Designing an antibody Fv against TsaE

A phenylalanine in a surface loop marks this site on TsaE, the ATPase subunit of the tRNA threonylcarbamoyltransferase complex from Cytophagales. Every structure and binding outcome here is computed, not measured.

Target: MEQLQIAGYSLSEIAQVAQKICNFAGEMRIWRFEGEMGAGKTTLIQAVVRALGSSDRVQSPTFGLVNQYQDPHTGEPMYHFDFYRLADEAEAYALGCEEYFDSGAYCFVEWAERIPTLLPAQHLHLRLEILDPEHRTIVVQKYE

Starting antibody: VH: DVQLQESGPGLVKPSQSLSLTCSVTGYSSSSIYIINWIRQFPGNKLEWMGYIDYDGYTEYNPSLKNRVSITRDTSKNQFFLKLNSVTAEDTARYYCTRLNEWSEYWGQGTLVTVSA VL: DIVMTQSQKFMSTSVGDRVSITCKASQNVVAQLAWYQQKPGQSPKLLIYSTLLRHTGVPDRFTGSGSGTDFTLTINNMKSEDLADYFCQQLNKVPWTFGAGTKLELK

Modelled complex:
């Protein structure tokens, strides 16, 4: 199974990191971001959304359980889930998370361990590790 | 904790501009945020006017017909609302709010009356 | 613009009751729905965001539910301090519109 590893990247490099991940991901739409609090998951997701949106600021971040971005060129939605504060997986089910995962849209998921039965088995797994205060390492694998 | 306080003239004449300041104090661990301006009319109707985010990107309510602008001075942690060509229908209580990842803070609001 | 409809302008209730306040969006808002409480002379206070998450310090008798276009704020075991105006707001697409509000009153 192929993987992508990028070691020691900084915030100033995040746009190039995002582009490399997009190229590696191919047609995969469900992306699981794994890492400690403060590892830079949200910041990387926004860089990925910008890379997929092609040029302009896509949307300012909103906050909470589910965020939606739109590509201003194509109009296609992209969804960002943050399950950190989710008390019960049943809440994600009641919100209709499966519908979004099945929609064909990009779904960027933080804290997917809070939804162990709802996350599709086929997904891109991005594991972020803190190397030092200014640098991160990421390993990207395709799960099938 | 974060605190917000709105300030500015309480009385503005028709056809002039309304200018308000939102002063933000206190500590937040989040560097990602949105500052909204929201007004509440007599009769309690709430209207979102626009936001400015941590990068300086703005969005405005189209109903304000390009009369509104939101700016900032990040060195003073201040955010500004300007509303041009006001009429009596712009009489409202004006709030600024700060939204970060898990928290939303409101100022107490400032009443602005538009009257000759 | 996304129209947020709170069909009941007033609701009469009693202390101890279970109260449900509804809000309907004119289109899917992708769970980006907040509920606010406002008491006389005060700023609105965020109760619920993302349809179901309680804001810090909000008692657990307040719960949010719904999906798509239909949303509910439920107050279990209503208390006298819960008498207020309640507003929904969608945060899916600008302008981030509010409902007209529901005023909760004693019978």

Numbering is sequential along each chain. Antibody residues are labelled heavy-chain or light-chain, and all others belong to the target. Each design is compared with the reference, the best so far, initially the starting antibody.

1. Q: Does mutating light-chain Ser50 to Asp, in CDR-L2, weaken predicted binding? A: Yes, greatly. The serine rests against Leu65 and hydrogen-bonds to its backbone, whereas the mutant has no reliable pose. Aspartate may be unable to replace that hydroxyl, and its charge would suit a leucine neighbour poorly.

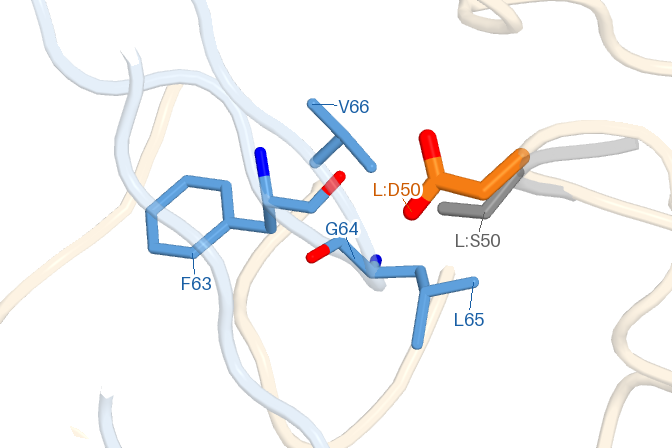
Light-chain Ser50 to Asp, overlaid on the earlier pose near Leu65, with the old side chain gray, the new orange and target residues blue. These views use one predicted model apiece and draw its polar contacts as dashes; the text goes by what most predictions agree on, which may be fewer bonds.

2. Q: Any predicted penalty from heavy-chain Asn100 to Asp, in CDR-H3? A: None; it is a bonus, and this becomes the reference. Both side chains merely graze Phe63. Elsewhere, light-chain Val30 gains Val66 and heavy-chain Trp102 loses Tyr84, but these shifts do not clearly explain the gain.

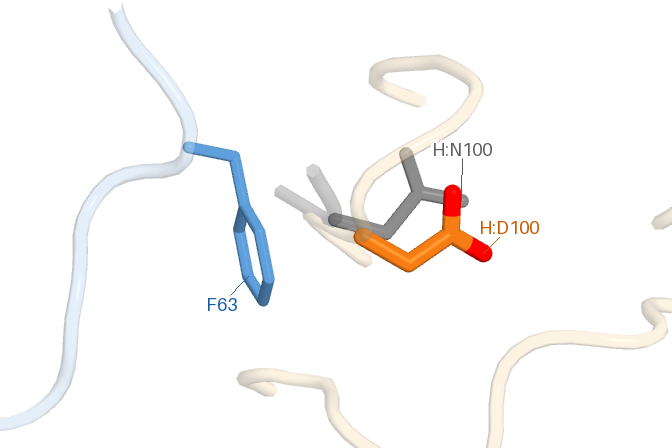
Heavy-chain Asn100 to Asp beside Phe63.

3. Q: Would heavy-chain Ile32 to Glu, in CDR-H1, be worth keeping? A: Not especially; predicted binding barely changes, so the reference stands. Isoleucine lies against Phe63, while glutamate only brushes it, and hydrogen bonds to Ser60 and Thr62 disappear elsewhere. Hydrophobic contact from this position seems dispensable.

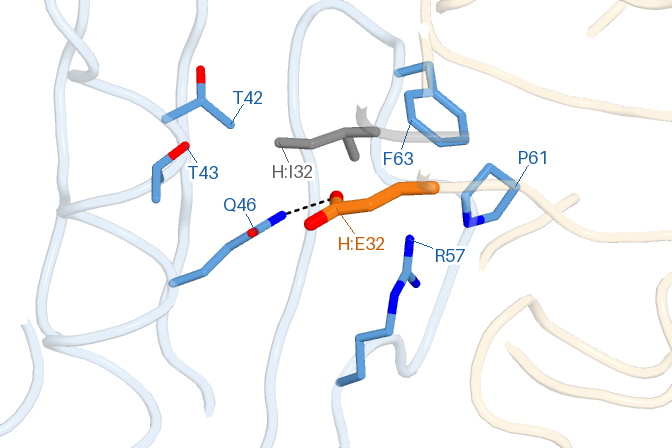
Heavy-chain Ile32 to Glu near Pro61 and Phe63.

4. Q: Will light-chain Ser50 to Pro let the antibody engage more strongly? A: No, far less strongly in the prediction. Serine fits against Gly64 and Leu65, bonding to the latter's backbone, but proline yields no convincing complex. It cannot donate a hydrogen bond and may also distort the loop.

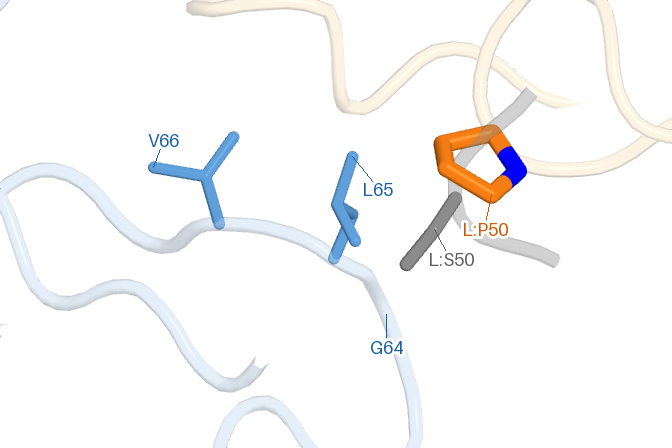
Light-chain Ser50 to Pro beside Gly64, Leu65 and Val66.

5. Q: Is predicted binding better after heavy-chain Asp100 to Leu and light-chain Ser50 to His? A: No, it is much worse, and the pose becomes uncertain. The aspartate hardly touches Phe63, while the serine bonds to Leu65. Histidine may crowd that backbone, though the leucine could share the blame.

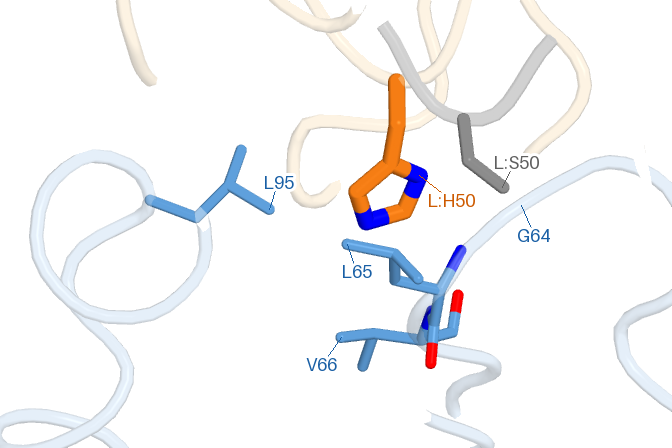
Light-chain Ser50 to His near Gly64, Leu65 and Leu95.

6. Q: Do heavy-chain Tyr54 to Asp, in CDR-H2, and light-chain Lys93 to Gln, in CDR-L3, weaken predicted binding? A: Yes. The tyrosine hydrogen-bonds to Gln46 and the lysine skims Gln59 and Gln70, but neither replacement keeps a lasting contact. The heavy chain also loses contacts with Ser60. Aspartate may lack the reach, although neither mutation is tested alone.

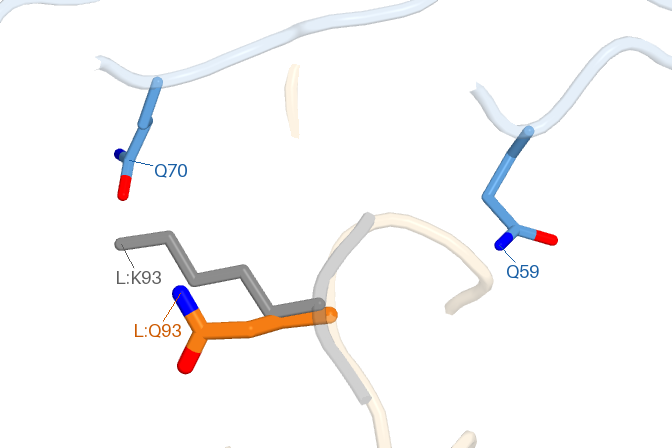
Light-chain Lys93 to Gln near Gln59 and Gln70.

7. Q: Any predicted penalty from heavy-chain Tyr54 to Glu with light-chain Tyr49 to Arg and Ser50 to Tyr? A: Yes, a large one, with no dependable pose. In the reference, these residues meet Gln46, Gly64 and the Gly64–Leu65 stretch, respectively. Arginine at light-chain framework position 49 might repel nearby Arg85, and tyrosine may overfill the serine's space, but the effects cannot be separated.

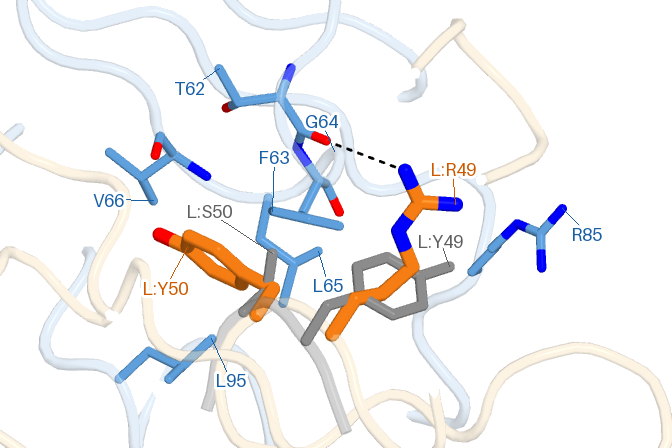
Light-chain Ser50 to Tyr and Tyr49 to Arg near Gly64, Leu65 and Arg85.

8. Q: Would heavy-chain Ile32 to Phe and Ile34 to Leu, both in CDR-H1, be worth keeping? A: No, predicted binding declines. The first position trades Phe63 for Thr42 and Thr43, and the second trades Ser60 for Gln59. Heavy-chain Asp53 also loses its hydrogen bond to Ser60. The new shapes may seat the antibody less well on this loop, despite remaining hydrophobic.

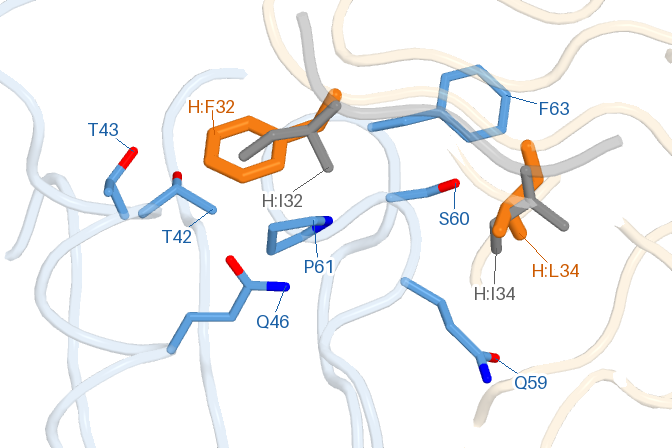
Heavy-chain Ile32 to Phe and Ile34 to Leu near Thr42, Thr43, Gln59 and Phe63.

9. Q: Will light-chain Val30 to Met, Ser50 to Tyr and Leu91 to Pro strengthen engagement? A: No, predicted binding falls sharply, and no pose is trustworthy. The CDR-L1 valine nestles against Val66, Tyr79 and Tyr100, the serine against Gly64 and Leu65, and the CDR-L3 leucine against Thr62. Replacing the serine might be enough to explain the drop, so the other mutations remain unresolved.

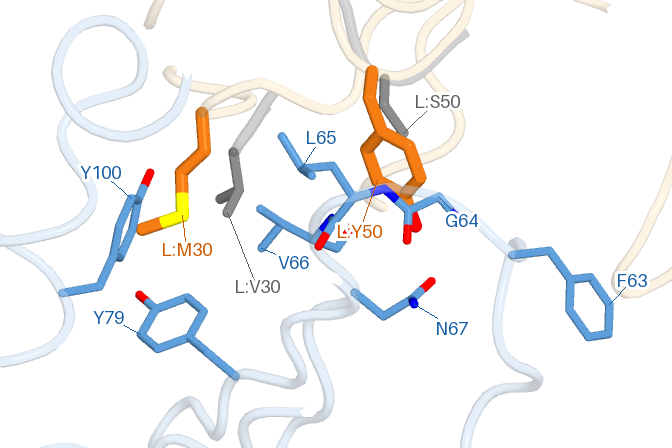
Light-chain Ser50 to Tyr and Val30 to Met, overlaid on the earlier pose near Leu65, Val66, Tyr79 and Tyr100.

10. Q: Is predicted binding better after heavy-chain Ile32 to Glu and Leu99 to Met, plus light-chain Thr51 to Val? A: Better, yes, and all three enter the reference. Glutamate contacts Pro61 instead of Phe63. The CDR-H3 methionine keeps Phe63 but releases Thr62, while the CDR-L2 valine keeps Leu95, offering a methyl where threonine has a hydroxyl. Since the glutamate alone makes little difference, the other mutations or the combination probably supply the gain.

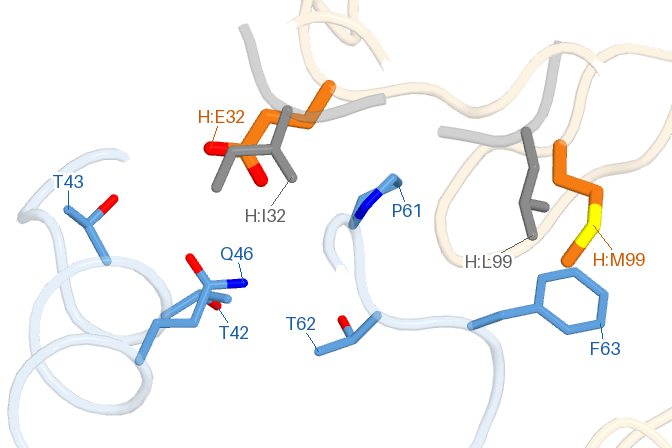
Heavy-chain Ile32 to Glu and Leu99 to Met near Pro61, Thr62 and Phe63.

11. Q: Does heavy-chain Trp102 to Tyr, in CDR-H3, weaken predicted binding? A: Yes. Tryptophan spreads across Gly64, Asp82, Tyr84 and Arg85. Tyrosine keeps Tyr84 and Arg85 and hydrogen-bonds to Asp82, but loses Gly64. The broader ring appears to be worth more than the new bond.

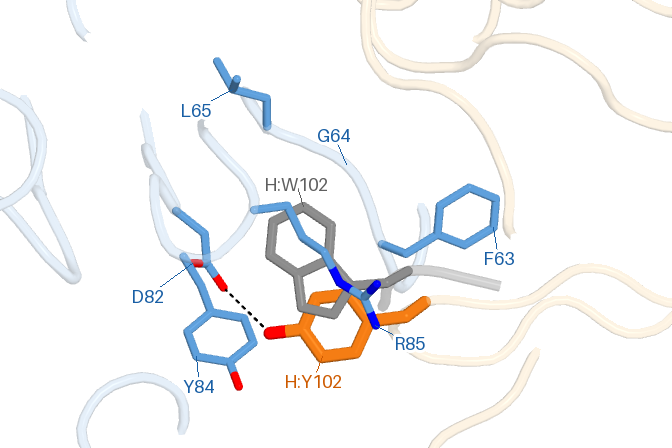
Heavy-chain Trp102 to Tyr among Gly64, Asp82, Tyr84 and Arg85.

12. Q: Any predicted penalty from heavy-chain Tyr33 to Phe and Ser103 to Pro, with light-chain Asn92 to Leu? A: Yes, a severe one, leaving the pose unresolved. The CDR-H1 tyrosine and CDR-H3 serine only graze Pro61 and Phe63, respectively, while the CDR-L3 asparagine hydrogen-bonds to Gln68. Leucine cannot make that bond, and proline may bend CDR-H3; either could matter.

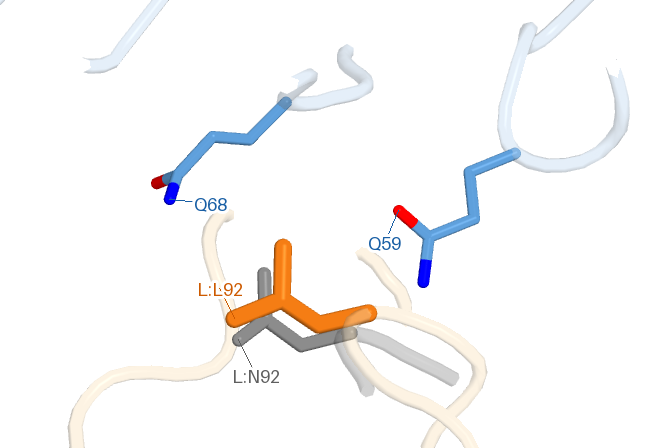
Light-chain Asn92 to Leu near Gln59 and Gln68.

13. Q: Would heavy-chain Tyr51 to Asp and Tyr54 to Lys, with light-chain Ser50 to Gly, be worth keeping? A: No, predicted binding declines steeply, and no credible pose emerges. In CDR-H2, the first tyrosine brushes Gln59, while the second now bonds to Ser60 and covers Pro61. Glycine removes the hydroxyl facing Leu65, which hints that smallness is insufficient, though losing the rings may also hurt.

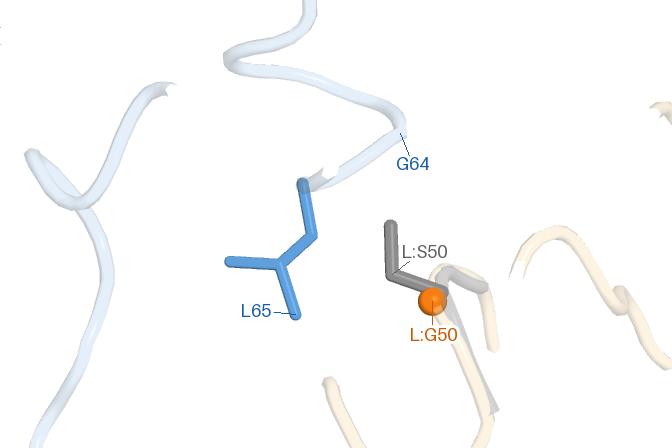
Light-chain Ser50 to Gly beside Gly64 and Leu65.

14. Q: Will heavy-chain Glu101 to Asp and Glu104 to Leu, both in CDR-H3, strengthen engagement? A: Yes, in the prediction, making this the reference. Aspartate keeps the backbone hydrogen bond with Gly64, adds a bond to Thr62 and avoids glutamate's close approach to the like-charged Asp82. Leucine settles against Phe63, which its predecessor scarcely reaches, and light-chain Leu91 joins it. Less repulsion and better cover for the ring could both help.

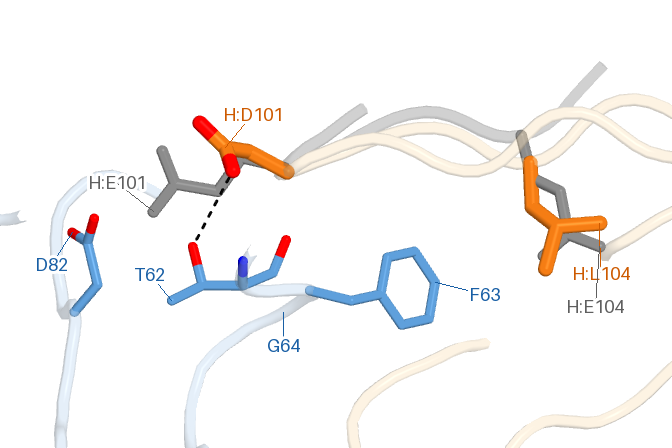
Heavy-chain Glu101 to Asp and Glu104 to Leu near Thr62, Phe63, Gly64 and Asp82.

15. Q: Is predicted binding better after heavy-chain Tyr33 to Phe and Asp101 to Glu, plus light-chain Tyr49 to Leu? A: Better, yes, and all three are carried forward. Phenylalanine grazes Pro61 as tyrosine does, and leucine keeps Phe63 while giving up Gly64. The restored glutamate loses the Thr62 bond and again approaches Asp82. These contacts do not explain the gain, but they suggest that the repulsion is tolerable.

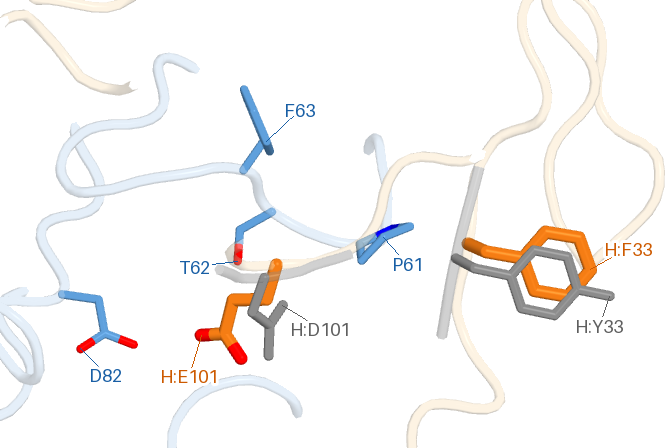
Heavy-chain Asp101 to Glu and Tyr33 to Phe near Pro61, Thr62 and Asp82.

16. Q: Does heavy-chain Tyr57 to Phe, in CDR-H2, weaken predicted binding? A: No, it is comparable, and the reference stays. Either ring lies against Arg57, so the hydroxyl seems to add little.

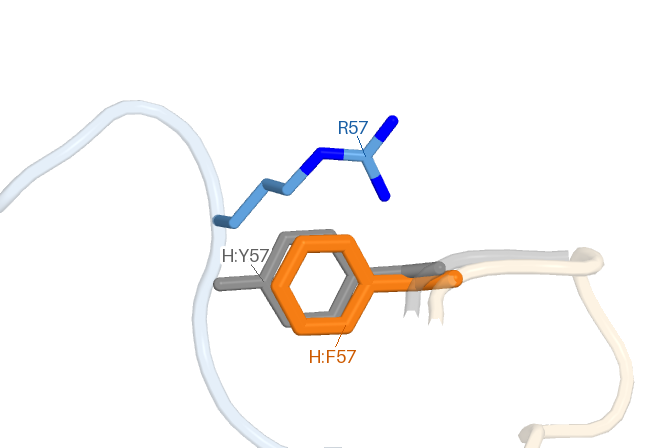
Heavy-chain Tyr57 to Phe beside Arg57.

17. Q: Any predicted penalty from light-chain Leu52 to Phe and Leu53 to Arg, both in CDR-L2? A: Yes, a large one, and the model finds no secure pose. The first leucine contacts helical Glu91 and Leu95, and the second Leu65 and Arg85. Phenylalanine may crowd the helix, or arginine may repel Arg85.

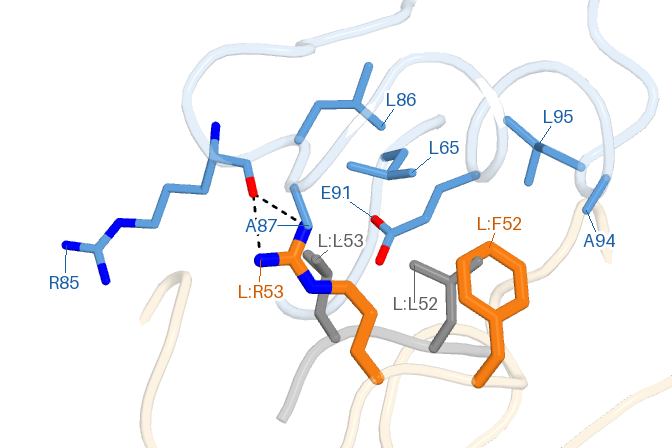
Light-chain Leu52 to Phe and Leu53 to Arg near Leu65, Arg85, Glu91 and Leu95.

Design 15 is the best overall, with a confidently modelled interface and predicted binding far better than at the start. It carries heavy-chain Ile32 to Glu, Tyr33 to Phe, Leu99 to Met, Asn100 to Asp and Glu104 to Leu, plus light-chain Tyr49 to Leu and Thr51 to Val.

Final antibody: VH: DVQLQESGPGLVKPSQSLSLTCSVTGYSSSSEFIINWIRQFPGNKLEWMGYIDYDGYTEYNPSLKNRVSITRDTSKNQFFLKLNSVTAEDTARYYCTRMDEWSLYWGQGTLVTVSA VL: DIVMTQSQKFMSTSVGDRVSITCKASQNVVAQLAWYQQKPGQSPKLLILSVLLRHTGVPDRFTGSGSGTDFTLTINNMKSEDLADYFCQQLNKVPWTFGAGTKLELK

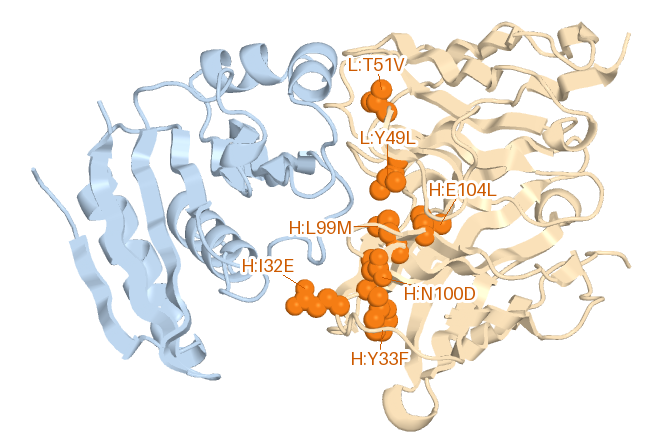
The final complex, with the target pale blue, the antibody pale orange and side chains that differ from the start as orange spheres.

What does this target want? The predictions favor aliphatic side chains around Phe63, supplied by heavy-chain Met99 and Leu104 and light-chain Leu49 and Leu91. They favor serine at light-chain position 50 for the Leu65 backbone, and tryptophan over tyrosine at heavy-chain position 102. The best design also presents light-chain Val51, Leu52 and Leu53 to the patch around Leu65 and Leu95. It meets Arg57 with an acid and a ring, heavy-chain Asp53 and Tyr57, and keeps hydrogen bonds from heavy-chain Tyr54 to Ser60 and light-chain Asn92 to Gln68.

Above all, the predictions argue against replacing light-chain Ser50, since every design that does so loses a reliable pose. With less certainty, because those mutations come in groups, they discourage positive charge near Arg85, extra bulk at light-chain position 52 and charged replacements for heavy-chain Tyr54.